Client: How does a binder grip a patch of exposed, largely hydrophobic helices with hydroxyls and charges around its edge? That is the site on my target, the phosphomevalonate dehydratase small subunit from Methanococcoides burtonii.

The target sequence is: MVTIKIECRTIARGVAEGEVLLSEDALSFLGNVDPKTGVVVDPGHAIYGECIRDKILVFPHGKGSTVGSYVIYQLKKNNVSPAAMINIDSEPIVAVGAIISDIPLVDRLDKDPFTIFKNGDRVKVDSTSGFVELMDR

The starting nanobody is: QVQLQESGGGLVQAGGSLRLSCAASGSISSLIAMGWYRQAPGKEREFVAAIFRDGGTIYRDSVKGRFTISRDNAKNTVYLQMNSLKPEDTAVYYCAAFQFTPRGAIIYWGQGTQVTVSS

Consultant: It has to cover the nonpolar surface while leaving the polar groups a partner or access to water. All structures and binding effects here are computed, with no experimental measurement behind them. Numbering runs sequentially along each chain, without an antibody scheme.

Initially, binder I32 in CDR1 covers target P92 and V96, while F52 and I58 in CDR2 meet the target helix carrying T66, S69 and Y70. In CDR3, F100 lies against target I11, S90, E91, P92 and A95. Every swap is made in the template, meaning the best nanobody so far.

Client: What does G104D do in CDR3?

Consultant: Predicted affinity falls sharply. Glycine grazes target R9, T10 and I11, whereas aspartate grazes only R9, and binder F100 and A105 both leave target I11. The loop may need glycine's small size or backbone freedom.

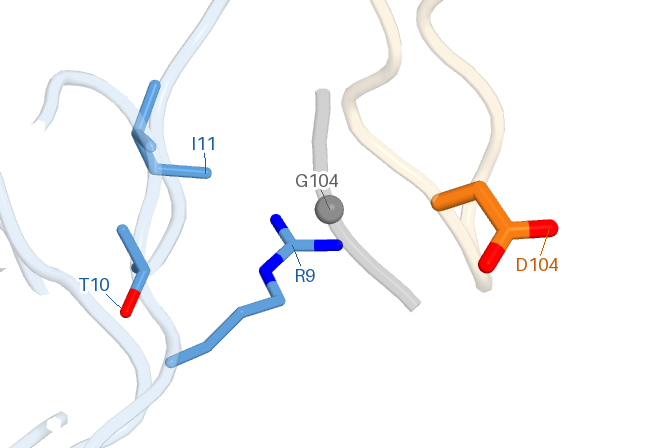
G104D is shown with the old residue in gray, the new in orange, and target R9, T10 and I11 in blue. Each close-up shows one of several predicted models, with close polar atoms joined by dashes; some don't hold up in repeat predictions, and the text doesn't count them.

Client: And F52L in CDR2?

Consultant: The variant ranks about level. Leucine keeps target T66 but loses the ring's reach to S69 and V96. Binder A33 now meets target V96, which may compensate.

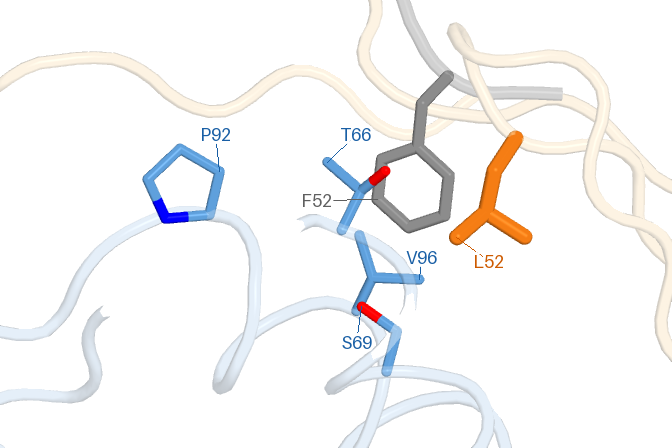
F52L is shown with target T66, S69, P92 and V96.

Client: What about F52S/G104Y?

Consultant: The pair is predicted to weaken binding greatly. No reliable bound arrangement emerges, so contacts cannot be compared. Removing an interface ring and crowding the glycine position could each contribute.

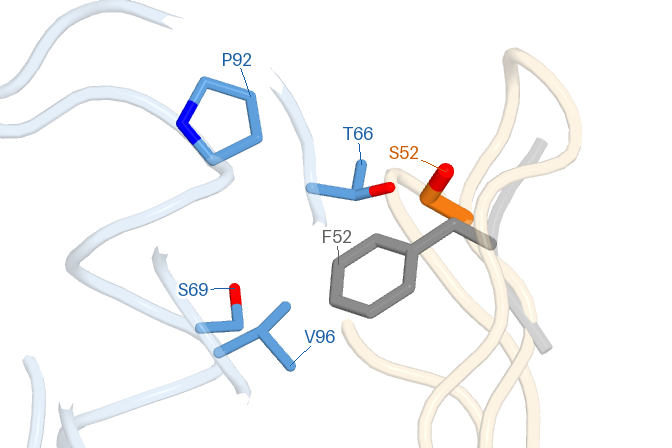
F52S is shown with target T66, S69, P92 and V96.

Client: How does R103G fare in CDR3?

Consultant: Predicted affinity holds steady. Arginine and glycine both merely brush target R9, suggesting that the long, charged side chain adds little.

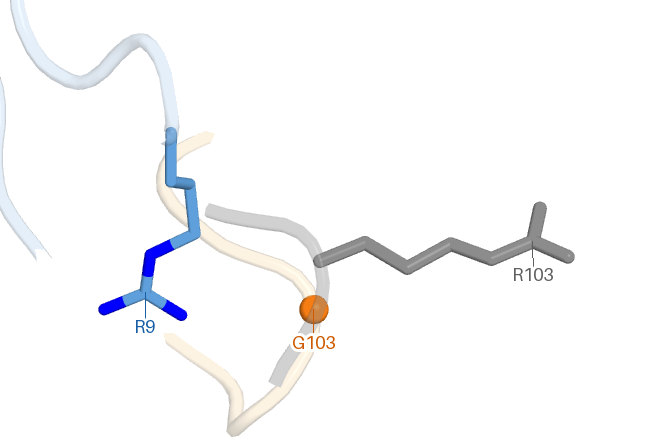
R103G appears beside target R9.

Client: And A105I, further along that loop?

Consultant: The rank hardly moves. Alanine touches target I11, while the larger isoleucine reaches target A95 and I99. Binder F100 loses target I11 and S90, so gains and losses may cancel.

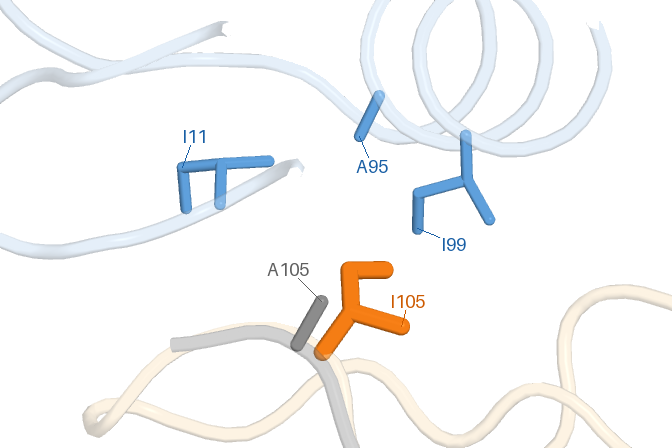
A105I appears with target I11, A95 and I99.

Client: What comes of F100W/R103T?

Consultant: Expected affinity is about the same, so the starting nanobody remains the template. Tryptophan covers the same target residues as phenylalanine, and threonine only skims target R9. Elsewhere, binder K64 loses its hydrogen bond to target Y70.

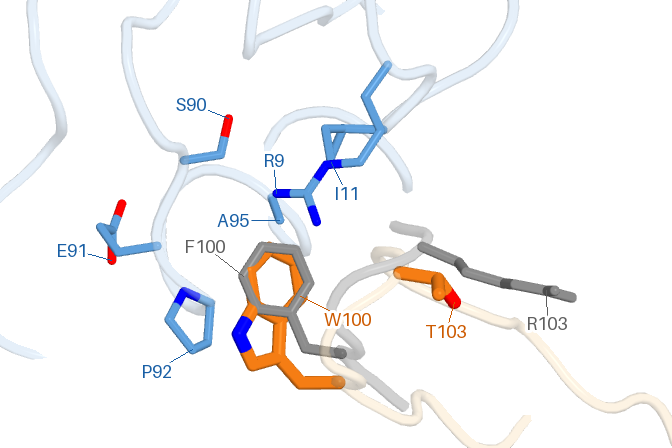
F100W/R103T is shown with target R9, I11, S90, E91, P92 and A95.

Client: How about I32Y/P102Q, in CDR1 and CDR3?

Consultant: The modelled interface deteriorates. Tyrosine keeps target P92 but loses V96, and binder F52 loses target S69 and V96. Glutamine preserves proline's backbone hydrogen bonds to target R9 and R108. That casts suspicion on the bulky tyrosine, although the pair does not isolate it.

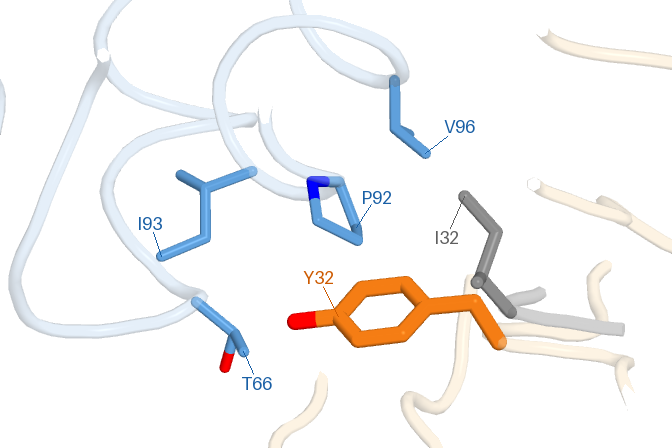
I32Y is shown with target T66, P92, I93 and V96.

Client: What does G104W do?

Consultant: It ranks far lower. Despite its size, tryptophan only grazes target R9 and gives up glycine's light touch on T10 and I11. With acidic and aromatic replacements both faring badly, a constraint on loop shape seems likelier than a charge effect.

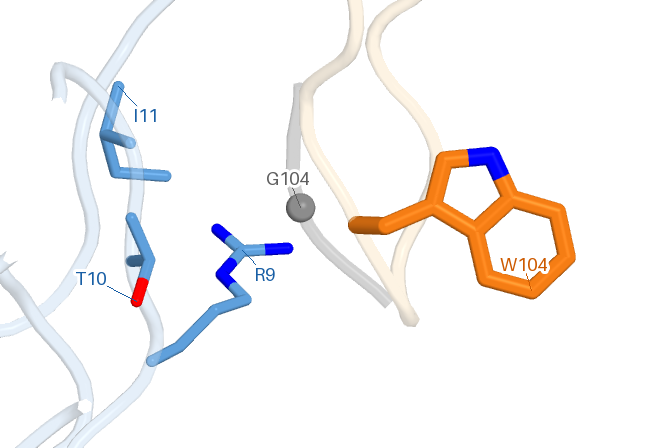
G104W appears with target R9, T10 and I11.

Client: And P102W?

Consultant: Predicted binding is essentially unchanged. The hydrogen bonds to target R9 and R108 persist, and because they use the backbone, the side chain probably matters little.

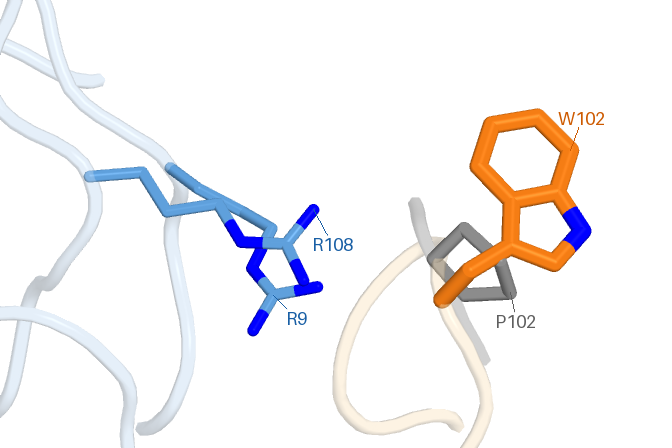
P102W appears with target R9 and R108.

Client: What about F100W alone?

Consultant: Predicted affinity rises, and this variant becomes the template. Tryptophan meets the same target I11, S90, E91, P92 and A95, perhaps covering them more fully with its larger ring. Binder D54 also gains a hydrogen bond to target T66, and binder I58 reaches target Y73. R103T apparently offsets the benefit in the earlier pair, though the contacts do not clearly show why.

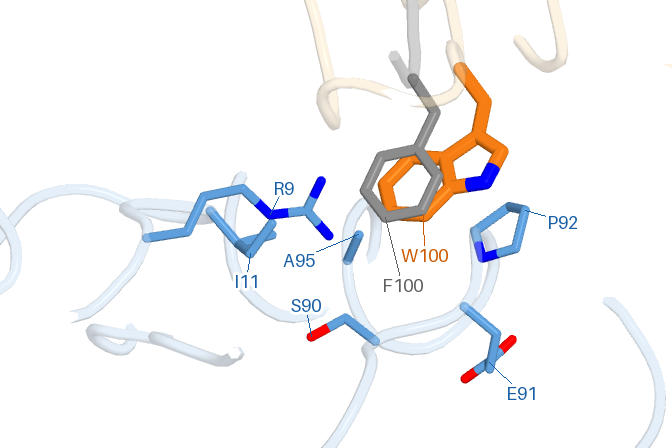
F100W is shown with target R9, I11, S90, E91, P92 and A95.

Client: How does I32T fare on that template?

Consultant: It is expected to reduce affinity slightly. Threonine retains target P92 but loses V96, as tyrosine does. Isoleucine's nonpolar shape seems better suited to spanning both.

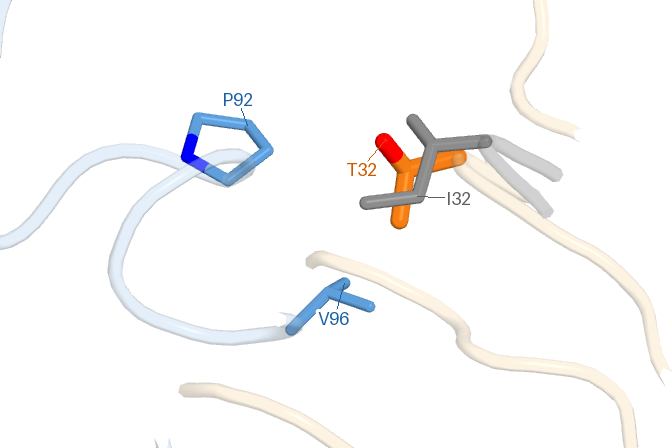
I32T appears with target P92 and V96.

Client: And T57M in CDR2?

Consultant: It ranks alongside the template. Neither threonine nor methionine makes lasting contact with the target, so the added hydrophobic surface presumably goes unused.

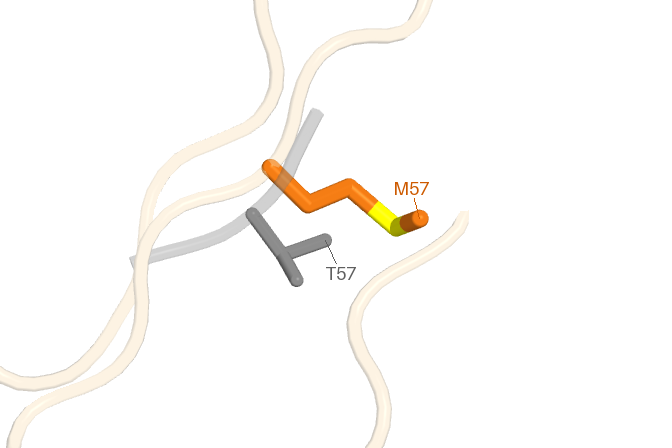
T57M is shown with no target residue near enough to draw.

Client: What about Q99L in CDR3?

Consultant: This swap is predicted to strengthen binding and joins F100W in the template. Neither residue touches the target consistently, so contacts do not explain the gain. Leucine might help the loop hold its bound shape, but that is conjecture.

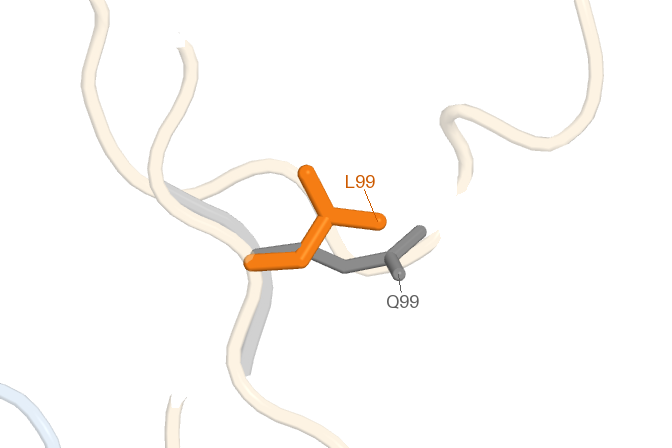
Q99L is shown with no target residue near enough to draw.

Client: What happens with G56N/A105I, in CDR2 and CDR3?

Consultant: The modelled interface improves slightly, and both swaps carry forward. Asparagine hydrogen-bonds to target T66, which glycine only brushes. Isoleucine settles against target A95 and I99, where alanine skims I11 and I99, while binder W100 loses target I11. A105I alone is neutral on the starting template, but neither swap is isolated on this one.

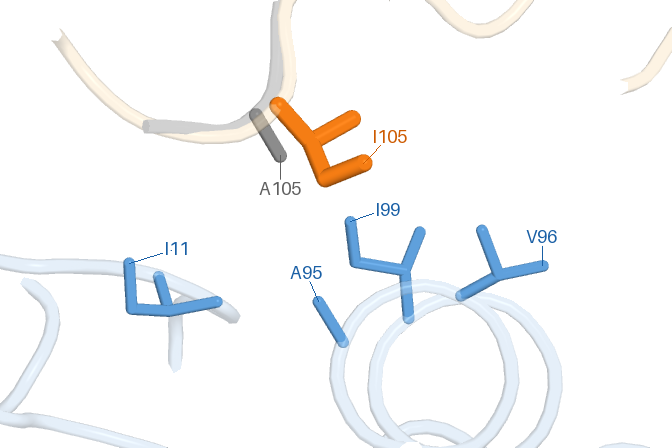
A105I is shown with target I11, A95, V96 and I99.

Client: Then what does N56S do?

Consultant: Predicted affinity stays level. Serine's hydroxyl can serve much as asparagine's amide does, and the hydrogen bond to target T66 remains. The template keeps asparagine.

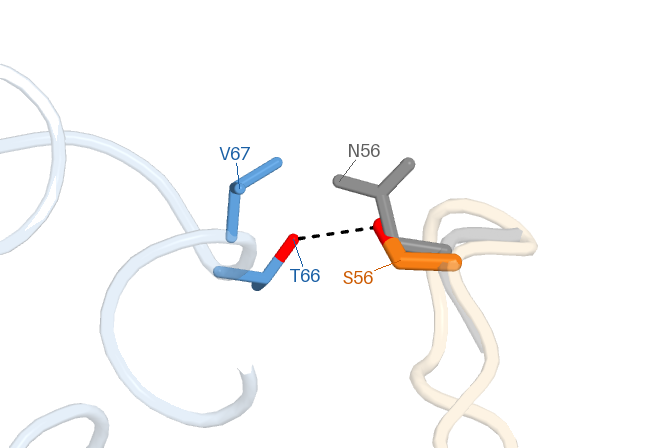
N56S appears with target T66 and V67.

Client: And N56I?

Consultant: That variant ranks lower. Isoleucine trades the hydrogen bond to target T66 for nonpolar contact with target V67. A salt bridge gained between binder D61 and target K77 evidently does not make up the difference.

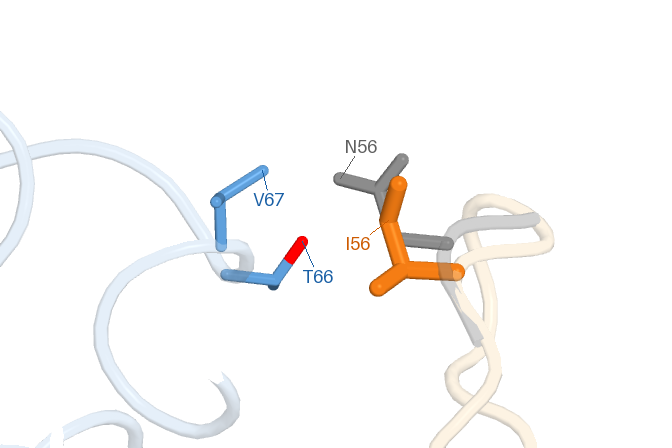
N56I appears with target T66 and V67.

Client: How does P102Q do by itself?

Consultant: Expected affinity barely shifts. The backbone hydrogen bond to target R9 survives the loss of proline. Although the template differs, this adds to the suspicion that I32Y causes the drop in I32Y/P102Q.

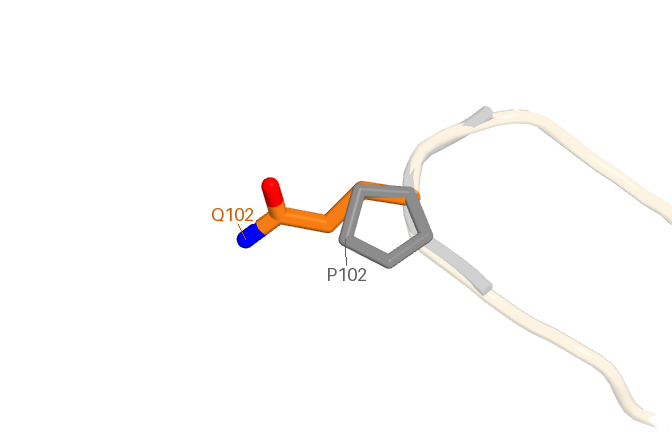
P102Q is shown with no target residue near enough to draw.

Client: What about N56L?

Consultant: It ranks about even with the template. Leucine loses the hydrogen bond but rests against both target T66 and V67, so that bond appears replaceable. Isoleucine may fare worse because it leaves target T66, or because branching next to the backbone suits this loop poorly.

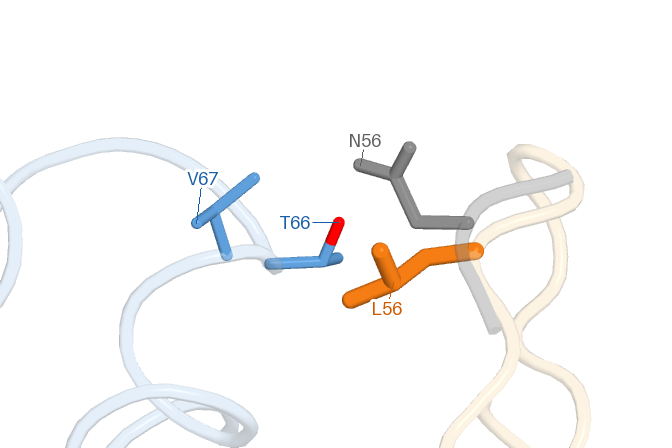
N56L appears with target T66 and V67.

Client: Which design comes out best overall?

Consultant: The one carrying G56N/Q99L/F100W/A105I. It ranks far higher than the start, and its interface is predicted with confidence.

Its sequence is: QVQLQESGGGLVQAGGSLRLSCAASGSISSLIAMGWYRQAPGKEREFVAAIFRDGNTIYRDSVKGRFTISRDNAKNTVYLQMNSLKPEDTAVYYCAAFLWTPRGIIIYWGQGTQVTVSS

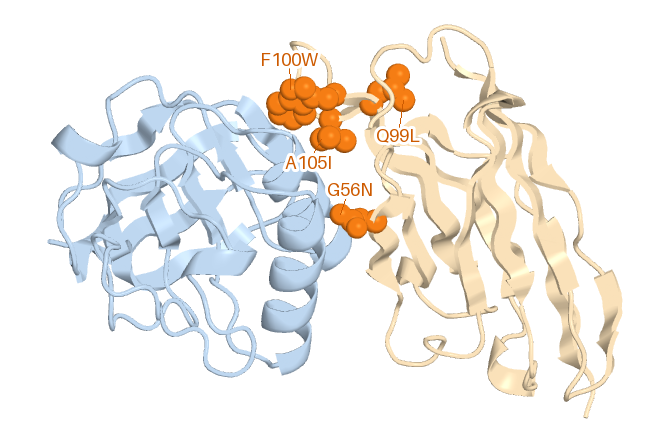
The final complex shows the target in pale blue and the binder in pale orange, with side chains changed from the start as orange spheres.

Client: So what does this target want from a binder?

Consultant: The predictions favor hydrophobic cover over its helices. That means a large aromatic at binder position 100, preferably tryptophan, against target S90, E91, P92 and A95, and isoleucine at 32 across target P92 and V96. Binder I105 covers target A95 and I99, though it shows no benefit alone. Binder F52, I58 and framework F47 line the target helix from T66 to Y73, with leucine tolerated at 52. Leucine is also favored at binder 99, without steady target contact.

At the polar edge, binder D54 and N56 hydrogen-bond to target T66. Serine or leucine can stand in at 56, each still engaging that threonine. Binder 102 holds target R9 through the backbone and accepts quite different side chains.

Above all, the predictions favor keeping glycine at binder 104. They also argue against isoleucine at 56, mildly against threonine at 32 and, less certainly, against tyrosine at 32.